# Minibinder variants against endodeoxyribonuclease RusA

Target, RusA: MKYSFTIPGRMRGLNEYIDSCRRNAKGGGRMKRKEQDWVVFCIRNKFRGVHIKHPVIIHYHWYEPNRRRDLDNIAGFGHKVIQDALVECGVLANDGWKEVCGFTDTFSVSQKEPYITVELEEVIR

Starting binder: MKKKYTIDVYLLRNQNDPSKLTGKLQLLDEDDDVLASVNVTFPKPEESPDFAKESIEIEVDEQ

This is the structural model for those sequences.
């Protein structure tokens, strides 16, 4: 079974997160909390009482405003933020290998409206 | 003594009912602990944006 939701806007990049951590002991935590809160809001906007019991593969589809950011910079922080948000919402019980057995990334350009589509694919045994 | 608070404002077009807009306002203290939170859903005004993510810092004098 597949579940999907959309996160409007551009996710903060891995380099931004690292820089925030280096400048201030609390800066990285605050950046992550704000990004995670937005994702939680997006998840709860789409899902009502969804609790996935089988392992998932997470398919991230990143729609960037341009091609200026390297791909690992785009996705590196966002993977942690989005998976933690899914756990916080109870959609996933945890983000270990039992719950998340893989993920994929695709990258495209959407000049007017950057966004992320997140698809959770259950791996049924 | 002055204390800082943050109001986070989230708006999103409902992903299951595009005629609706869902909003959340959160009040946070200086440690980013949530002091209050309100969620609302209402008909989407024609001229409104499809989403918004804003933070407003406020200072309050404590007596």
């Amino acid at each position: 079974m597949k579940y999907s939701f959309t996160i409007p806007g551009r996710m903060r990049g891995l380099n931004e997160y690292i820089d925030s951590c280096r400048r201030n002991a609390k800066g990285g935590g605050r950046m992550k909390r704000k990004e995670q809160d937005w994702v939680v809001f997006c998840i709860r906007n789409k899902f009502r009482g969804v609790h996935i019991k089988h392992p998932v593969i997470i398919h991230y589809h990143w729609y960037e405003p341009n091609r200026r950011r390297d791909l690992d910079n785009i996705a590196g922080f966002g993977h942690k933020v989005i998976q933690d948000a899914l756990v916080e919402c109870g959609v996933l019980a945890n983000d270990g290998w039992k719950e998340v057995c893989g993920f994929t990334d695709t990258f495209s350009v959407s000049q007017k409206e950057p966004y992320i589509t997140v698809e959770l694919e259950e791996v049924i045994r | 003594m002055k204390k800082k608070y943050t109001i986070d404002v989230y708006l999103l077009r409902n992903q299951n009912d595009p005629s609706k807009l869902t909003g959340k306002l959160q009040l946070l203290d200086e440690d980013d602990d949530v002091l209050a939170s309100v969620n609302v859903t209402f008909p989407k005004p024609e001229e409104s944006p499809d989403f918004a993510k804003e933070s407003i810092e406020i200072e309050v004098d404590e007596q």

All structures here are computed, and every outcome is judged from those models rather than measured.

## Strands facing the target's Trp38 and Phe41

Histidine in place of Tyr10, with asparagine in place of Asp31, suggests poorer binding. In the parent, Tyr10 rests on the target's helical Asp37, Trp38 and Phe41, while loop residue Asp31 only grazes the target's Lys26. The variant has no reliable pose; histidine may cover the aromatic patch less well.

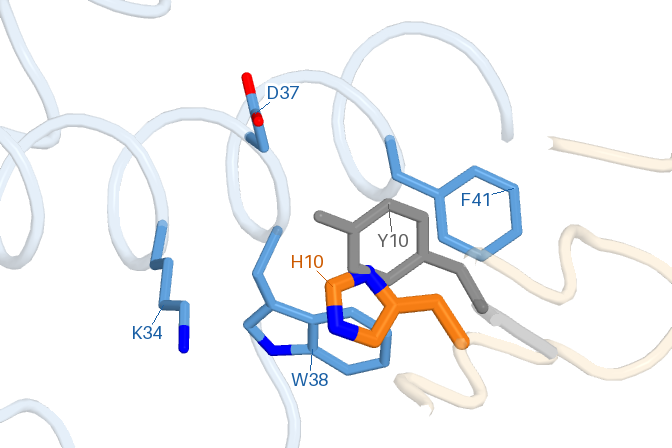
Histidine in place of Tyr10 near the target's Asp37, Trp38 and Phe41, with the old side chain gray, the new orange and the target blue. These views use one predicted model apiece and draw its polar contacts as dashes; some don't hold up in repeat predictions, and the text doesn't count them.

With glutamine in place of Leu11 and isoleucine in place of Lys53, the complex is predicted to form far less readily. Leu11 brushes the target's Trp38 and Phe41; Lys53 lies against Trp38 and pairs with the target's Glu35. No dependable pose emerges. Losing that salt bridge or making the first strand more polar could be responsible.

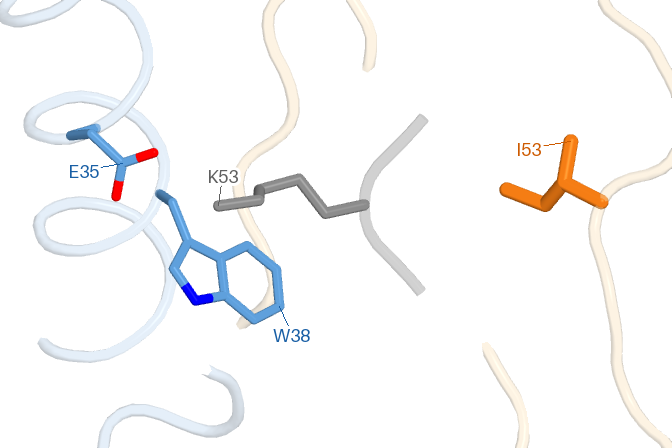
Isoleucine in place of Lys53, overlaid on the parent's pose by the target's Glu35 and Trp38.

The next variant has isoleucine in place of Thr22 and glycine in place of Lys53; predicted affinity falls sharply. Thr22, on the second strand, contacts the target's Phe41 and hydrogen-bonds to its Asn45. The new pose is uncertain, but isoleucine cannot make that bond, and glycine offers Trp38 no side chain.

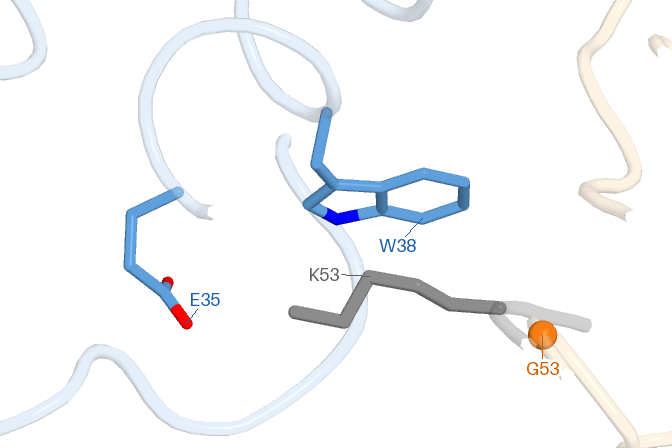
Glycine in place of Lys53, overlaid on the parent's pose by the target's Glu35 and Trp38.

## Around the target's Arg30 and Asn45

Modelling tryptophan in place of Arg13 and methionine in place of Asp32 suggests much poorer binding. Arg13 hardly reaches the target's Asn45, whereas Asp32 forms a salt bridge with the target's Arg30. Neutral methionine cannot keep that pairing, a possible reason the model finds no convincing pose.

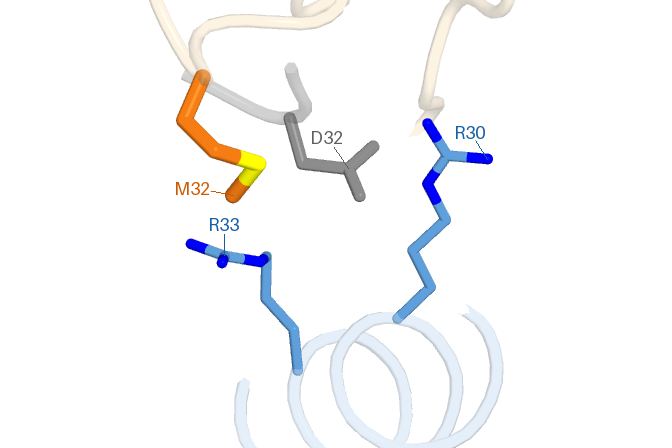
Methionine in place of Asp32, overlaid on the parent's pose by the target's Arg30 and Arg33.

Given isoleucine in place of Asn14 and leucine in place of Thr22, the modelled complex forms far less readily. Both parent residues meet the target's Asn45, Asn14 lightly and Thr22 through a hydrogen bond. Hydrocarbon side chains may suit this polar spot poorly, though the pose is too uncertain to tell.

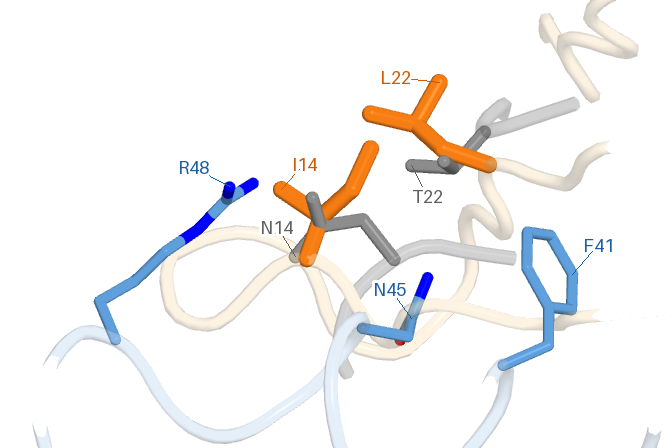
Leucine in place of Thr22 and isoleucine in place of Asn14, overlaid on the parent's pose near the target's Phe41, Asn45 and Arg48.

Tyrosine in place of Arg13, with glutamine in place of Glu30, greatly lowers predicted affinity. Arg13 is peripheral, and the binder's Glu30 bonds to the target's Arg30 through backbone, which glutamine also has. No trustworthy pose results, and the parent's contacts do not explain the drop.

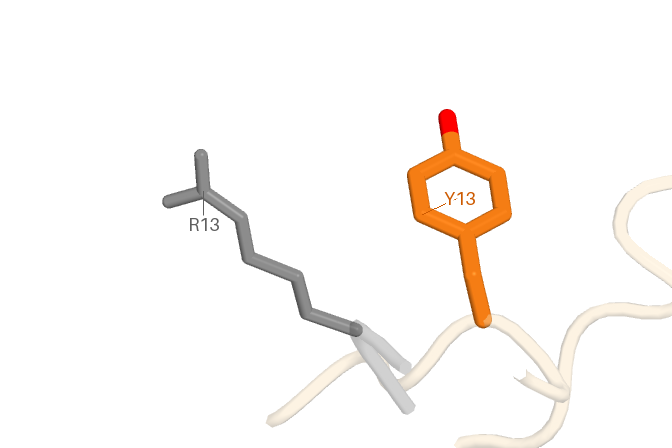
Tyrosine in place of Arg13, with no target residue near enough to draw.

## The aromatic patch

Phenylalanine in place of Tyr10, with isoleucine in place of Lys53, suggests better binding. Phe10 keeps the contacts with the target's Asp37, Trp38 and Phe41; Ile53 gives up the salt bridge but stays on Trp38. More hydrophobic side chains plausibly suit these rings. Elsewhere, the binder's Asp8 pairs with the target's Arg30 and the binder's Gln26 bonds to Asp37, although the binder's Lys24 nears the like-charged Arg44.

Both mutations carry forward in the new parent. Since Ile53 is tolerated here, its earlier setback may reflect the accompanying Gln11.

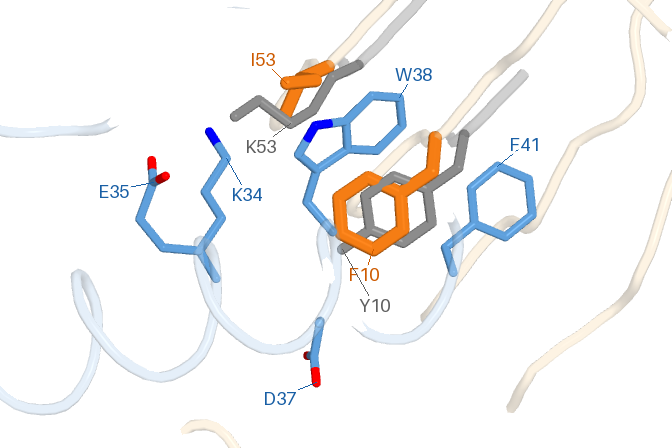
Phenylalanine in place of Tyr10 and isoleucine in place of Lys53, by the target's Glu35, Asp37, Trp38 and Phe41.

With glutamate in place of Thr22 and tyrosine in place of Phe51, the complex is expected to form more readily. Tyr51, on the fourth strand, preserves the ring's packing against the target's Pro8, Gly9 and Trp38. Glu22 trades packing on Phe41 for glancing contact with it and Asn45. These contacts leave the gain unexplained. This variant becomes the parent.

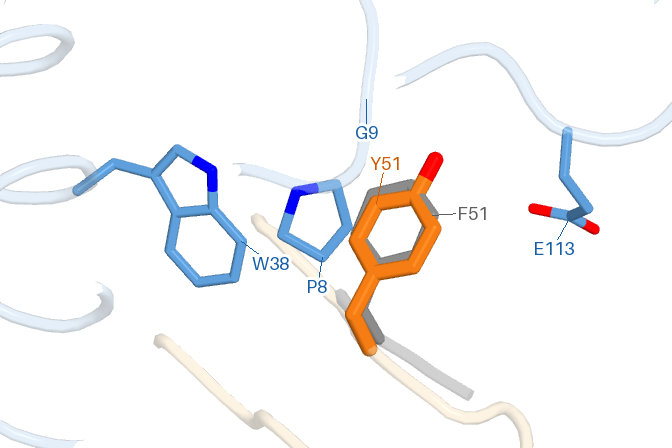
Tyrosine in place of Phe51, near the target's Pro8, Gly9, Trp38 and Glu113.

## Loops and their neighbouring strands

Aspartate in place of Asn14, with isoleucine in place of Gly23, decreases predicted affinity. Asp14 skims the target's Asn45 and now Arg48, while position 23 still only grazes Phe41. The binder's Gln15 gains contact with Thr6, and Glu22 bonds to Asn45. However, Leu12 leaves the target's Trp38 and Tyr51 leaves Pro8 and Gly9, losses that may outweigh those gains.

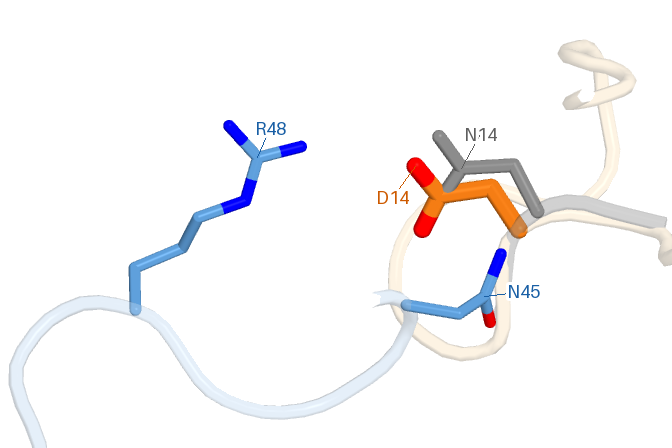
Aspartate in place of Asn14, beside the target's Asn45 and Arg48.

Modelling tyrosine in place of Asp31 and histidine in place of Tyr51 suggests far poorer binding. The pose shifts. Position 31 swaps a salt bridge with the target's Lys26 for a backbone hydrogen bond with its Arg68, and His51 holds no lasting contact where tyrosine covered Pro8, Gly9 and Trp38. The binder's Phe10, Leu12 and Gln15 also lose contacts. Either mutation could have unseated it.

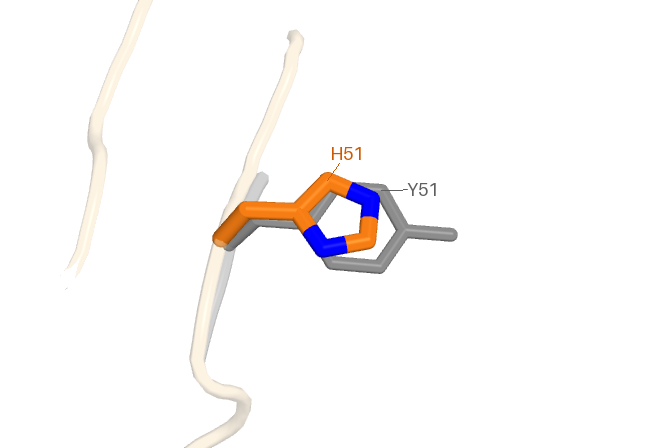
Histidine in place of Tyr51, with the parent overlaid on the new pose and no target residue near enough to draw.

With isoleucine in place of Leu12 and alanine in place of Arg13, the predicted complex forms much less readily. Leu12 reaches the target's Pro8, Trp38, Phe41, Cys42 and Asn45; Ile12 keeps only Pro8 and Phe41. Ala13 loses a faint contact with Asn45. Branching next to the backbone probably fills this site less well than leucine does.

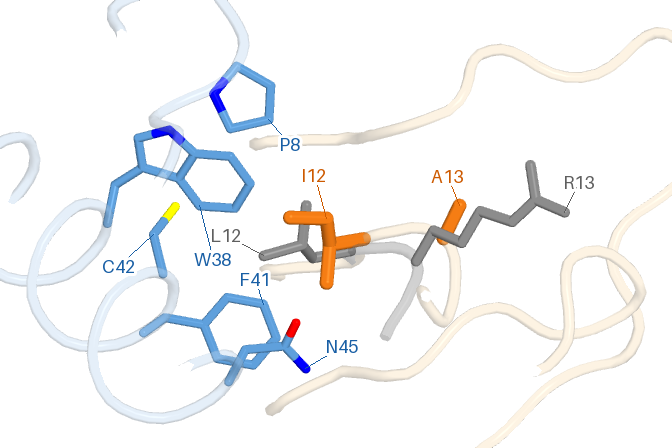
Isoleucine in place of Leu12 and alanine in place of Arg13, by the target's Pro8, Trp38, Phe41, Cys42 and Asn45.

Isoleucine in place of Gly23, now with glycine in place of Glu47, increases predicted affinity. Position 23 still just brushes the target's Phe41, and loop position 47 stays off the interface. The binder's Gln15 again gains contact with Thr6, and Glu22 bonds to Asn45, this time without the packing losses seen alongside Asp14. The benefit may be indirect, as isoleucine favors a strand and glycine eases turns. Both mutations join the parent.

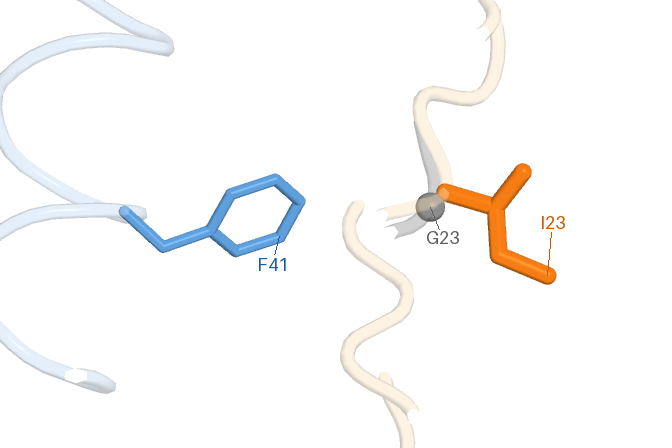
Isoleucine in place of Gly23, near the target's Phe41.

## The hydrophobic centre and its polar rim

Isoleucine in place of Phe10, with arginine in place of Asn16, suggests much poorer binding. Ile10 retains the target's Trp38 and Phe41 but loses Asp37. Arg16 keeps the bond to the target's Lys46 backbone but presses against the positive Arg48. The binder's Gln15 and Gln26 each lose a hydrogen bond, and Asp32 loses packing on Arg30. Both ring loss and repulsion may contribute.

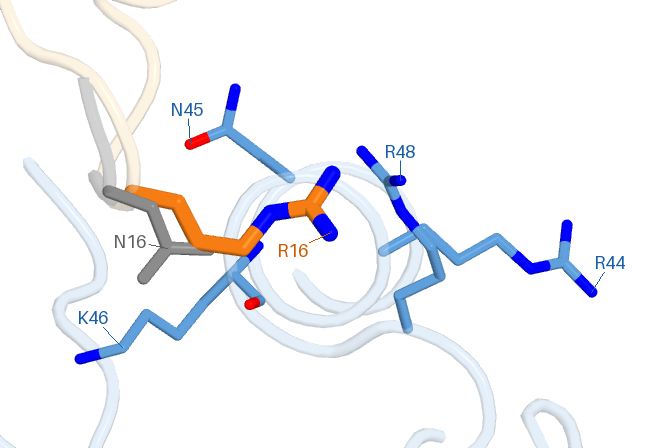
Arginine in place of Asn16, near the target's Arg44, Asn45, Lys46 and Arg48.

With threonine in place of Leu12 and leucine in place of Tyr51, the modelled complex forms less readily. Thr12 keeps only the target's Phe41, and Leu51 loses Gly9. The binder's Arg13 and Glu22 gain contacts with Asn45, but Gln15 loses its bond to Cys42. The smaller side chains seem to leave the centre underfilled.

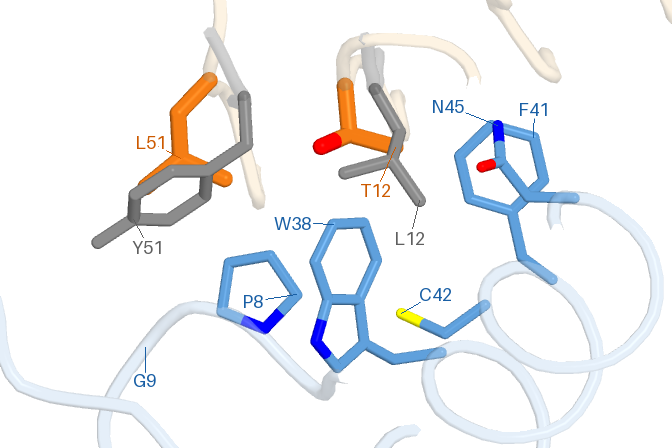
Threonine in place of Leu12 and leucine in place of Tyr51, by the target's Pro8, Gly9, Trp38, Phe41, Cys42 and Asn45.

Lysine in place of both Gln15 and Gln26 cuts predicted affinity steeply. Gln15 bonds to the target's Thr6 and Cys42 backbones; Lys15 contacts only Asn45, and neighbouring Asn16 lets go of the target's Lys46. The binder's new Lys26 pairs with Asp37 but approaches the like-charged Arg33. That salt bridge apparently cannot offset the disrupted loop.

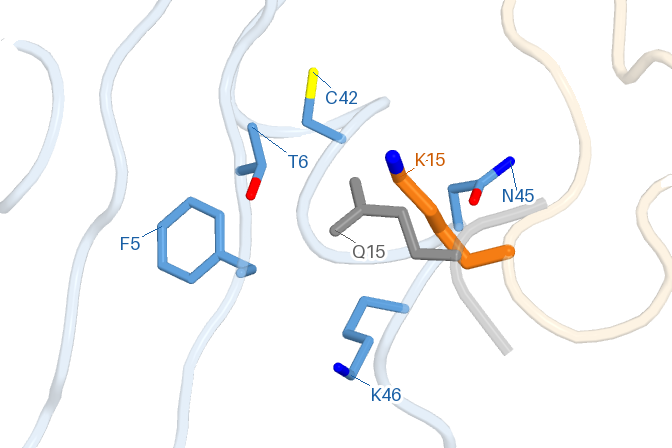
Lysine in place of Gln15, near the target's Thr6, Cys42, Asn45 and Lys46.

Modelling valine in place of Glu22 and glutamate in place of Asp32 suggests poorer binding. Glu32 preserves the salt bridge with the target's Arg30. Val22 stays on Phe41 but cannot bond to Asn45, while the binder's Gln15 loses its Cys42 bond and Asn16 its packing on Lys46. The thinner polar network is a likely cause.

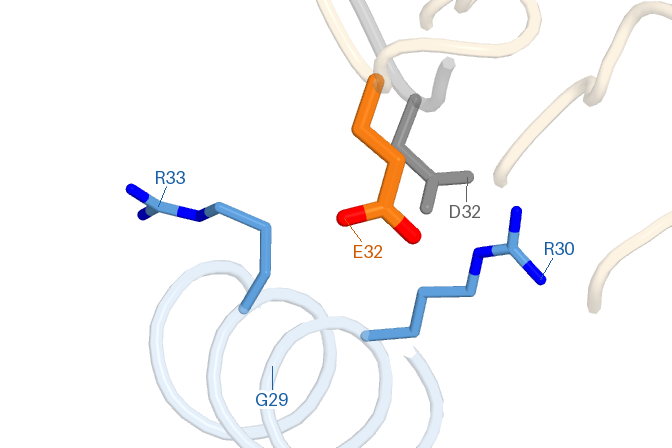
Glutamate in place of Asp32, beside the target's Arg30 and Arg33.

## What RusA asks of a binder

The best design carries Phe10, Glu22, Ile23, Gly47, Tyr51 and Ile53. Its interface is confidently modelled, and it is predicted to bind far better than the start.

Final binder: MKKKYTIDVFLLRNQNDPSKLEIKLQLLDEDDDVLASVNVTFPKPEGSPDYAIESIEIEVDEQ

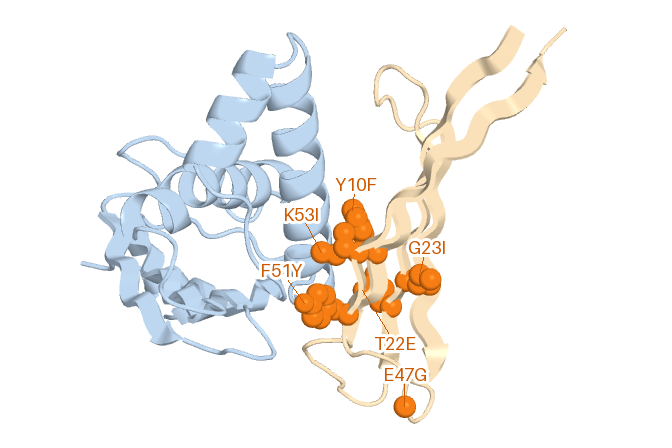
The final complex, with the target pale blue, the binder pale orange and mutated side chains as orange spheres.

The predictions favor a hydrophobic centre over the target's Pro8, Trp38 and Phe41: phenylalanine at binder position 10, leucine at 12, tyrosine at 51 and isoleucine at 53. Around it, they favor hydrogen bonders: Gln15 for the target's Thr6 and Cys42, Asn16 for Lys46, Glu22 for Asn45 and Gln26 for Asp37. Acidic side chains at binder positions 31 and 32 complement the target's Lys26 and Arg30.

They disfavor histidine or aliphatic replacements for the rings at 10 and 51, beta-branched residues at 12, purely hydrophobic ones at 22, and added positive charge at 15, 16 or 26. Because the mutations come in pairs, each single-position preference remains an inference.